# Swapping side chains in an antibody Fv against a UspA domain-containing protein

The target is a UspA domain-containing protein from Betaproteobacteria.

Target sequence: MKILVAVDGSKFSLHAVKYAAKLVAGLQSGPHSITLICVHDDTGLNHAKSFVGKAAVADYLREVCEKELKPARKLLEAAGIRHDMVERTGHVAKEILDCAGKGKFDLVVLGSKGRGAIADLLIGSVAQRVLAAARQPVLLVK

Starting Fv, numbered sequentially along each chain: VH: EVKLLESGPGLVAPSESLSITCTISGFSLTTHDVSWIRQPPGKGLEWLGVIWKDGKTYFNSLFKSRLSITRDNSKSQVFLEMDSLQTDDTAMYYCAKILPLVPFSYWGQGTSVTVSS VL: EIVMTQSPKFMSTSIGDRVNITCKATQNVQEYLTWYQQKPGQSPQALIFLISYRDTGVPARFTGSGSGTDFTLTINNVKSEDLADYFCLQYNSYPWTFGSGTKLEIK

The predicted pose of the binder on its target:
Amino acid sequence: MKILVAVDGSKFSLHAVKYAAKLVAGLQSGPHSITLICVHDDTGLNHAKSFVGKAAVADYLREVCEKELKPARKLLEAAGIRHDMVERTGHVAKEILDCAGKGKFDLVVLGSKGRGAIADLLIGSVAQRVLAAARQPVLLVK
Amino acid sequence: EVKLLESGPGLVAPSESLSITCTISGFSLTTHDVSWIRQPPGKGLEWLGVIWKDGKTYFNSLFKSRLSITRDNSKSQVFLEMDSLQTDDTAMYYCAKILPLVPFSYWGQGTSVTVSS
Amino acid sequence: EIVMTQSPKFMSTSIGDRVNITCKATQNVQEYLTWYQQKPGQSPQALIFLISYRDTGVPARFTGSGSGTDFTLTINNVKSEDLADYFCLQYNSYPWTFGSGTKLEIK
């Protein structure tokens, strides 16, 4: 079973990783794996690109993703779960959906909210968009 | 995981030389630049100099004749050397990783250097 | 050398207040202006880069503004964890220079 888990550094995304690890541990023997995906939207940095260049902005966003992926990576390593990591730049929901489809994942796992969660919003905008368009089952973890 | 760790002598006599080692992990000295910054007790930050990923160095002109910055890429170490120390060189000394977008994006914890007779 | 003059040197404020910290450069530094926060006993951490962009993880109540030679860090709705020293940095030209710092205390 190939599981895609979205990570953004929030407590919600880490709960999603923990739950995906629990699911994999409960499955029968076989080739199971978790792929962690981290996506950052760079449109807010378009002006910055003109001063420091596209490569510098990409380098910064790569560093941000590495920082956000670290707790999830350590959790999966400690659990002995086969995993890899994917870093993307672009529209968050679109990149998750593209990765899920092209990678032929069986399940997409998300936190119900993200880093900038508004207290009154039950399901974050990324989660809503992935739910609406994903062909795979989607698991939202609170 | 990006880490920087400064290691220095702690106490130095006036007119002597200072040598501090910054040991890095989680990135390569050939891909990112490293800078030195100091902070005298209870005071602000002073930029000392930088070593670029290509090995070129730039120094704050206030210190230029007293400073040397070198590195050993195979050991992941950057070295700060400063000559002719005086009591006003007493400070916390930091090394920091530079991203072109965000200078000093990661800092070491610092090492305290006291210049006293 | 570009001198960065920071004011105020010291500020005491209440939780929930709005705080402005200014930084003036003796020469145009274009967009190459960064703000750092240093909590007691800690190394500095980046807050705002290129005048107005928040570093990852920085709360939205921190905003940066200004241009050329005049820059402002604004802290809206001050919280107890904002007790720190704040520094600006110009990196438009060597030597790179920090502002003198602003110590923010919470009443």

All the structures here are computer models, and every effect on binding is predicted from them rather than measured.

## Round 1: heavy Leu99→Asn

The swap of heavy Leu99→Asn, in CDR-H3, is predicted to improve binding greatly. The leucine lies against target Tyr60 and Glu63. Asparagine keeps the contact with Tyr60 and adds hydrogen bonds to target Asp59 and the backbone of Ala56. Nearby, heavy Ser105 and Tyr106 engage target Glu63, and Tyr106 also bonds to target Glu66, while light Phe49 loses touch with target Leu45.

This helical face is rich in acidic groups, so a small amide that can donate hydrogen bonds probably suits it better than a hydrocarbon of similar size. This design becomes the template, the running best on which further swaps are made.

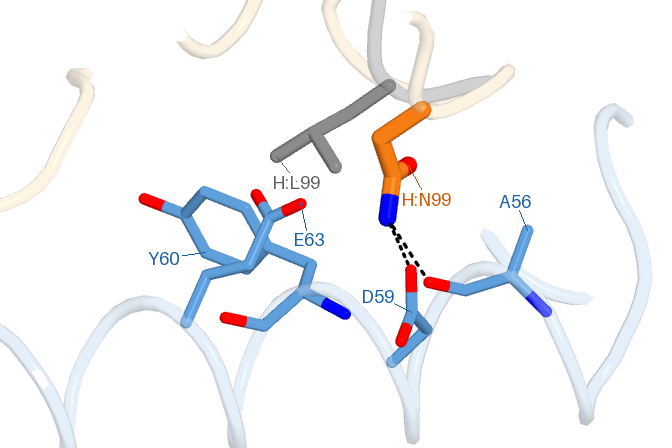
Heavy Leu99→Asn, with the old side chain in gray, the new one in orange, and target Ala56, Asp59, Tyr60 and Glu63 in blue. These views use one predicted model apiece and draw its polar contacts as dashes; some don't hold up in repeat predictions, and the text doesn't count them.

## Round 2: heavy Tyr106→Phe

Heavy Tyr106→Phe, at the end of CDR-H3, is predicted to be harmless but no real help. Removing the hydroxyl removes the hydrogen bond to target Glu66, while the ring still rests against target Glu63 and Lys67. That bond seems to be worth little, as is common where water can substitute for a polar partner. The template keeps its tyrosine.

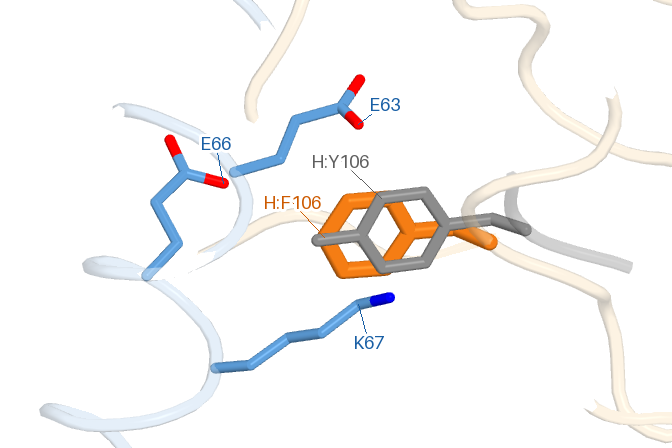
Heavy Tyr106→Phe beside target Glu63, Glu66 and Lys67.

## Round 3: light Glu31→Val

In CDR-L1, light Glu31→Val is expected to help. Both side chains touch target Phe51, so the difference presumably lies in the character of the contact. Valine offers the aromatic ring a compact nonpolar surface, whereas glutamate brings a charge that prefers to stay hydrated. Light Val31 joins the template.

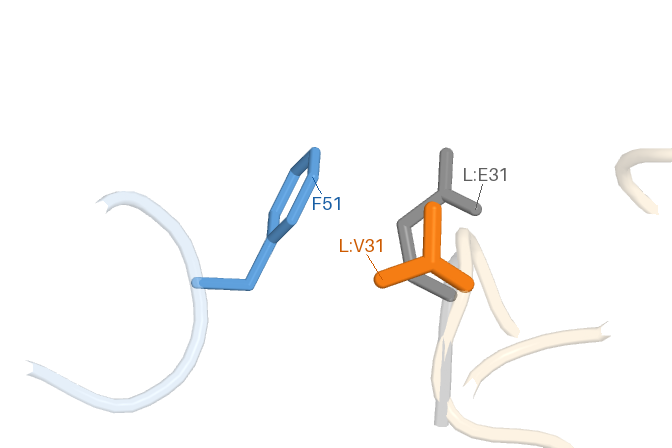
Light Glu31→Val next to target Phe51.

## Round 4: light Tyr32→Gln and light Asp55→Ser

With light Tyr32→Gln in CDR-L1 and light Asp55→Ser in CDR-L2, the Fv is predicted to bind far worse. In the template, light Tyr32 leans on target Phe51 and hydrogen-bonds to its backbone, and light Asp55 hydrogen-bonds to target Tyr60.

The variant cannot be placed reliably on the target, so there are no new contacts to read. Disturbing the hold on both target aromatics at once is a plausible cause, but the damage cannot be divided between the swaps. Neither is kept.

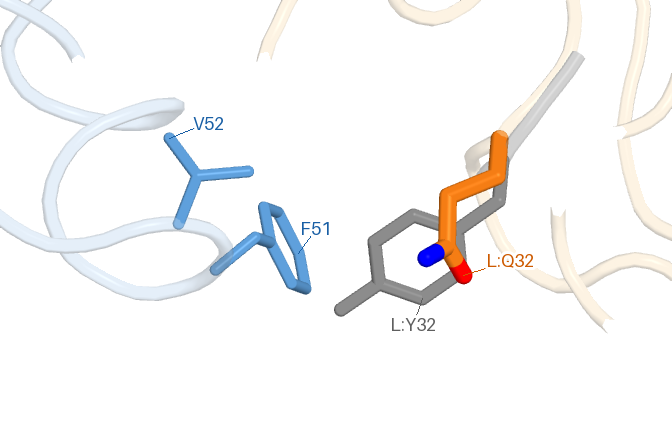
Light Tyr32→Gln, shown with target Phe51 and Val52.

## Round 5: heavy Tyr106→His and light Tyr91→Lys

Pairing heavy Tyr106→His with light Tyr91→Lys, in CDR-L3, is predicted to impair binding. The tyrosine at heavy 106 spans target Glu63 and Lys67, but the smaller histidine only grazes Glu63. Heavy Asn99 also loses its contacts with target Ala56 and Tyr60, and heavy His32 no longer rests against target Asp59.

Light 91 makes no consistent contact with the target as either residue, though a lysine there could unsettle the neighbouring loops. Either swap may be responsible, and the template stays as it is.

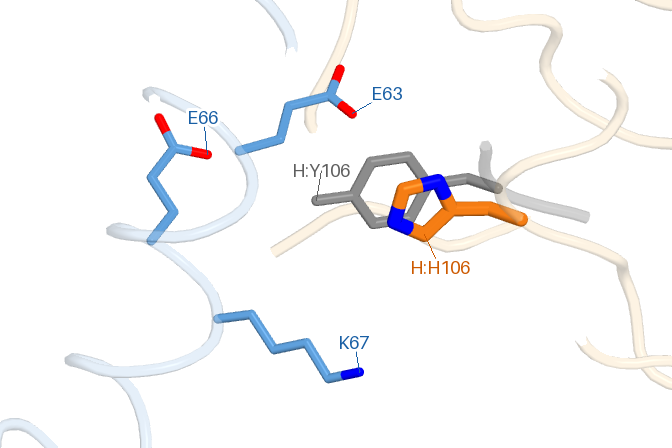
Heavy Tyr106→His alongside target Glu63, Glu66 and Lys67.

## Round 6: light Phe49→Leu and light Thr56→Ile

The framework swap light Phe49→Leu and the CDR-L2 swap light Thr56→Ile are together predicted to be helpful. Leucine touches target Tyr60, as the phenylalanine does. Isoleucine gives up the threonine's hydrogen bond to target Arg115, but keeps the backbone bond to Tyr60 and the contact with Val64, and its side chain now reaches target His40 and Tyr60. Light Tyr53 also settles against that tyrosine.

A fuller nonpolar enclosure of target Tyr60 probably outweighs the lost polar contact, although neither swap is tested alone. Both enter the template.

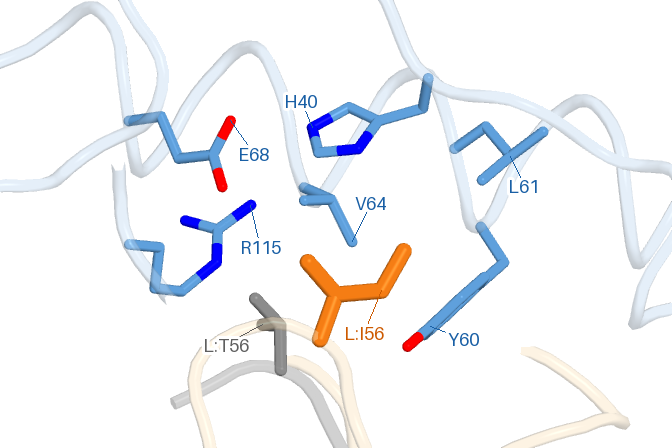
Light Thr56→Ile among target His40, Tyr60, Leu61, Val64, Glu68 and Arg115.

## Round 7: heavy Asn99→Met

Heavy Asn99→Met is expected to hurt. Methionine lies across target Asp59, Tyr60 and Glu63, but cannot reproduce the asparagine's hydrogen bonds to Asp59 and the Ala56 backbone. Heavy Ser105 loses its bonds to target Glu63 and Lys67, and heavy Glu1 loses a salt bridge to target Lys74.

Taken with the starting leucine, this suggests that nonpolar contact at heavy 99 is a poor substitute for well-placed hydrogen bonds. Asparagine stays.

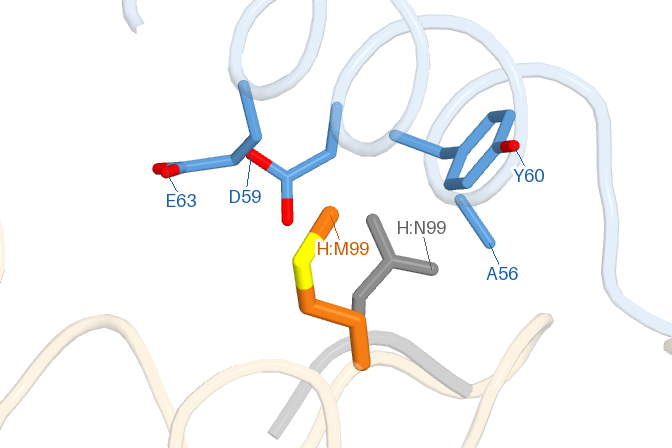
Heavy Asn99→Met facing target Ala56, Asp59, Tyr60 and Glu63.

## Round 8: light Tyr53→Asn

Light Tyr53→Asn, in CDR-L2, is predicted to leave binding about the same. The tyrosine touches target Leu45 and Tyr60, whereas asparagine merely brushes target Gly44. The salt bridge from heavy Glu1 to target Lys74 disappears too. The contacts alone would suggest a cost, so these interactions apparently contribute little. The template is unchanged.

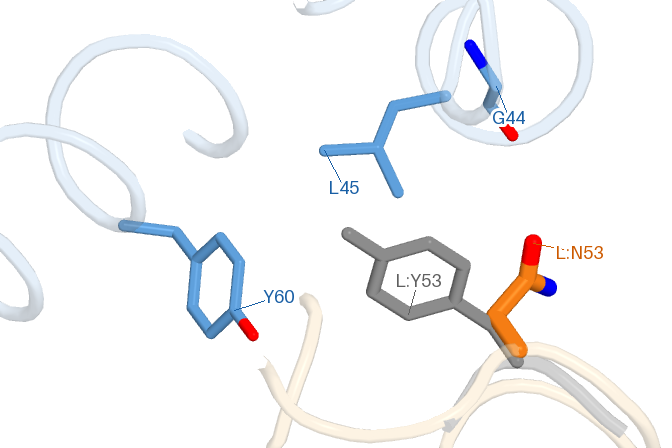
Light Tyr53→Asn near target Gly44, Leu45 and Tyr60.

## Round 9: heavy Trp52→Lys and heavy Tyr106→Phe

An Fv carrying heavy Trp52→Lys, in CDR-H2, along with heavy Tyr106→Phe is predicted to bind better. Phenylalanine stays against target Glu63 and Lys67, without the tyrosine's hydrogen bonds to Glu66 and the Glu63 backbone. Heavy Val2 now touches target Glu66 and bonds to it through its own backbone, while heavy His32 loses some contact with target Asp59.

Neither residue at heavy 52 has a lasting contact with the target. Since Tyr106→Phe alone is neutral on the round 2 template, the gain may involve the lysine or the changed background, and the contacts do not settle which. Both swaps are carried forward.

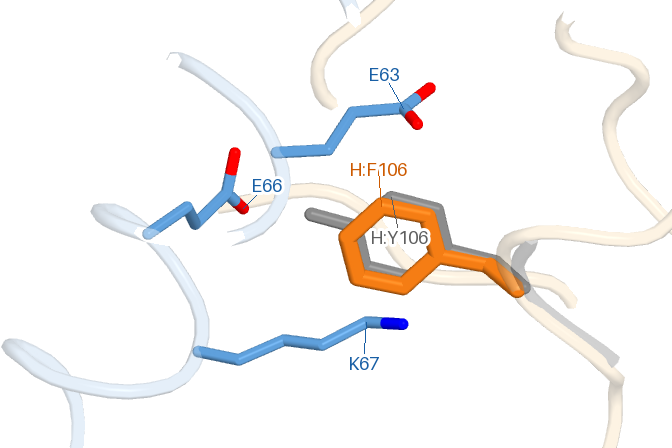
Heavy Tyr106→Phe with target Glu63, Glu66 and Lys67 in view.

## Round 10: heavy Lys97→Tyr and heavy Pro100→Tyr

Making heavy Lys97→Tyr and heavy Pro100→Tyr together in CDR-H3 is predicted to be harmful. At heavy 97, a salt bridge to target Glu63 gives way to a hydrogen bond and an uncharged contact. At heavy 100, the proline fits against target Val52 and Ala56, while the tyrosine hardly reaches Val52. Heavy Asn99 trades its bond to target Asp59 for one to Glu63, and heavy Val2 lets go of target Glu66.

New contacts from heavy Leu101 to target Val57 and from light Tyr53 to target Ala48 do not compensate. The lost charge pair and the lost rigidity of proline are both reasonable explanations, and both swaps are dropped.

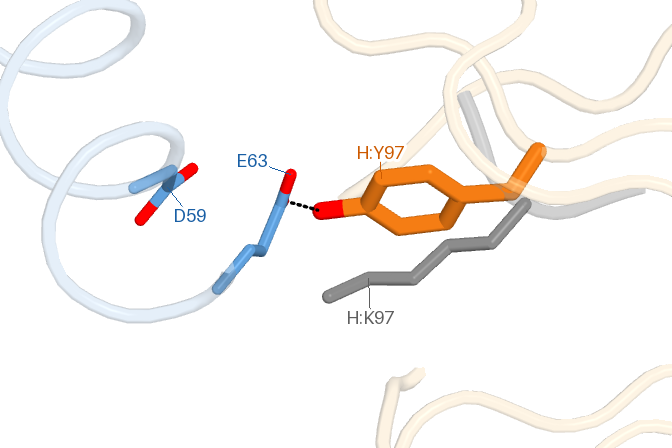
Heavy Lys97→Tyr beside target Asp59 and Glu63.

## Round 11: heavy Phe106→Trp

Enlarging the ring with heavy Phe106→Trp is predicted to impair binding. Tryptophan meets the same target residues, Glu63 and Lys67, but its surroundings shift. Heavy Lys97 gains a salt bridge to target Asp59, and heavy Asn99 sits closer against target Ala56. Meanwhile heavy Val2 separates from target Glu66, and light Leu49 from target Tyr60.

The extra bulk may displace its neighbours without finding a new partner of its own. The template retains phenylalanine.

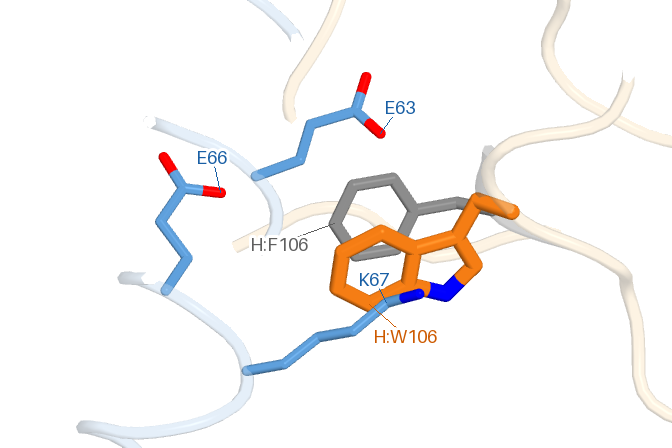
Heavy Phe106→Trp next to target Glu63, Glu66 and Lys67.

## Round 12: heavy Asn99→Arg and light Asp55→Leu

Heavy Asn99→Arg combined with light Asp55→Leu is expected to hurt badly. Arginine forms salt bridges with target Asp59 and Glu63, but abandons the asparagine's contacts with the Ala56 backbone and Tyr60. Leucine touches target Tyr60 without the aspartate's hydrogen bond. The start of the heavy chain also loses its links to target Glu66 and Arg73, although heavy Leu101 and light Tyr53 pick up contacts.

Complementary charge is evidently not enough here. The arginine may be too long, or the polar partner for target Tyr60 may be important; round 4 also removes light Asp55 and fares very poorly, but likewise alongside another swap. Neither change is adopted.

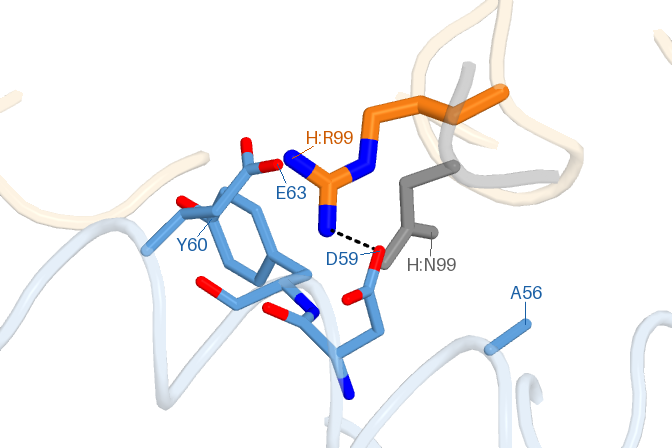
Heavy Asn99→Arg with target Ala56, Asp59, Tyr60 and Glu63.

## Round 13: light Tyr53→Ile

Light Tyr53→Ile is predicted to be neutral. Isoleucine keeps the contact with target Leu45 and drops the one with Tyr60. With asparagine also tolerated, this position seems not to need an aromatic ring. Tyrosine remains in the template.

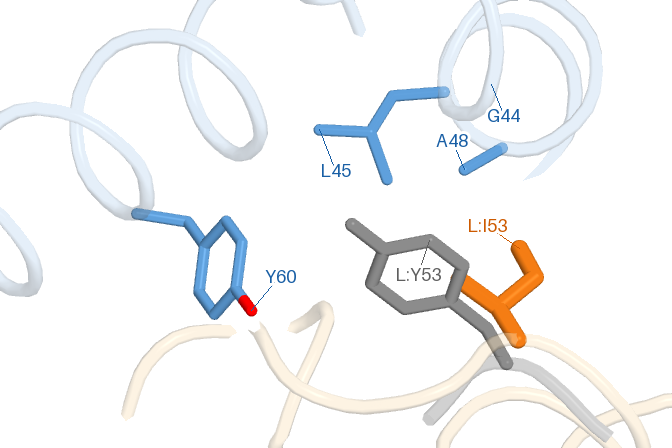
Light Tyr53→Ile among target Gly44, Leu45, Ala48 and Tyr60.

## Round 14: heavy Asn99→Tyr and light Leu49→Ala

The variant with heavy Asn99→Tyr and light Leu49→Ala is predicted to bind worse. Like methionine, tyrosine covers target Asp59, Tyr60 and Glu63 without the asparagine's hydrogen bonds. Alanine falls short of target Tyr60, which the leucine touches. Heavy Val2 moves from target Glu66 to Glu63, heavy Glu1 loses its salt bridge to target Arg73, and heavy Lys3 comes close to the like charge of target Lys70.

Each swap removes a plausibly useful interaction, so neither can be singled out. The template stands.

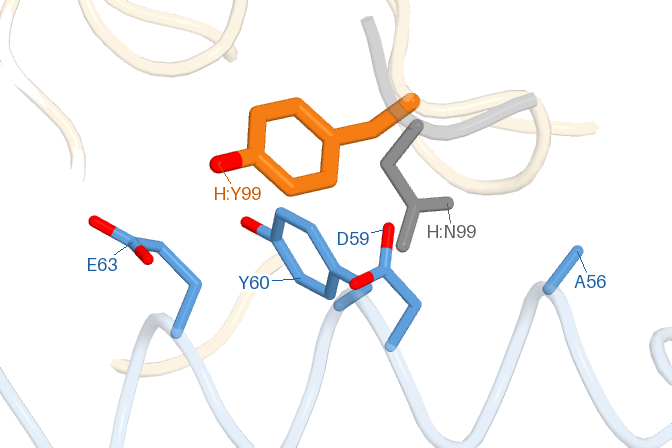
Heavy Asn99→Tyr facing target Ala56, Asp59, Tyr60 and Glu63.

## The resulting Fv

The best design overall is the template from round 9, which is predicted to bind far better than the starting Fv. It carries heavy Trp52→Lys, Leu99→Asn and Tyr106→Phe, with light Glu31→Val, Phe49→Leu and Thr56→Ile.

Final sequence: VH: EVKLLESGPGLVAPSESLSITCTISGFSLTTHDVSWIRQPPGKGLEWLGVIKKDGKTYFNSLFKSRLSITRDNSKSQVFLEMDSLQTDDTAMYYCAKINPLVPFSFWGQGTSVTVSS VL: EIVMTQSPKFMSTSIGDRVNITCKATQNVQVYLTWYQQKPGQSPQALILLISYRDIGVPARFTGSGSGTDFTLTINNVKSEDLADYFCLQYNSYPWTFGSGTKLEIK

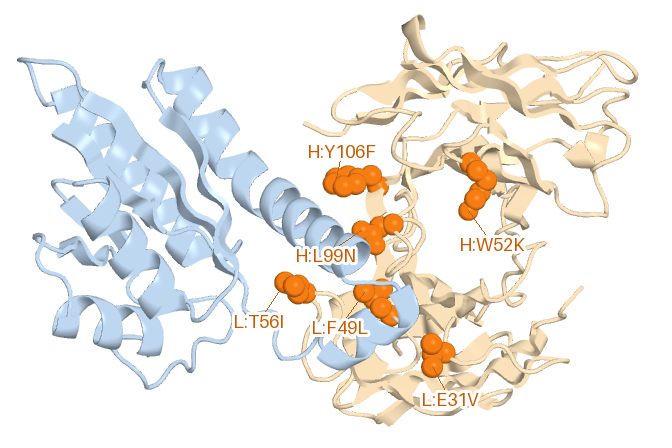
The whole final complex, with the target in pale blue, the Fv in pale orange and the side chains that differ from the start as orange spheres.

## What this target wants from a binder

Along the target's acidic helical face, the predictions favor polar partners that fit closely. The clearest case is asparagine at heavy 99, bonding to target Asp59 and the Ala56 backbone. Heavy His32 also bonds to Asp59, while heavy Lys97 and Ser105 hold target Glu63. At heavy 106, a ring the size of phenylalanine or tyrosine suits the surface of target Glu63 and Lys67.

Around the target's aromatics, they favor nonpolar cover with the existing hydrogen bonds intact. Target Tyr60 is surrounded by heavy Leu101 and Val102 and light Leu49 and Ile56, with light Asp55 as a polar partner. Target Phe51 takes light Val31 and Tyr32, and heavy Pro100 fits against target Val52 and Ala56. Light 53 is permissive, and the role of heavy Lys52 remains unexplained.

The predictions argue against nonpolar side chains at heavy 99 and tryptophan at heavy 106. From paired swaps only, they also counsel against arginine or tyrosine at heavy 99, histidine at heavy 106, alanine at light 49 and lysine at light 91, and against giving up heavy Lys97, heavy Pro100, light Tyr32 or light Asp55.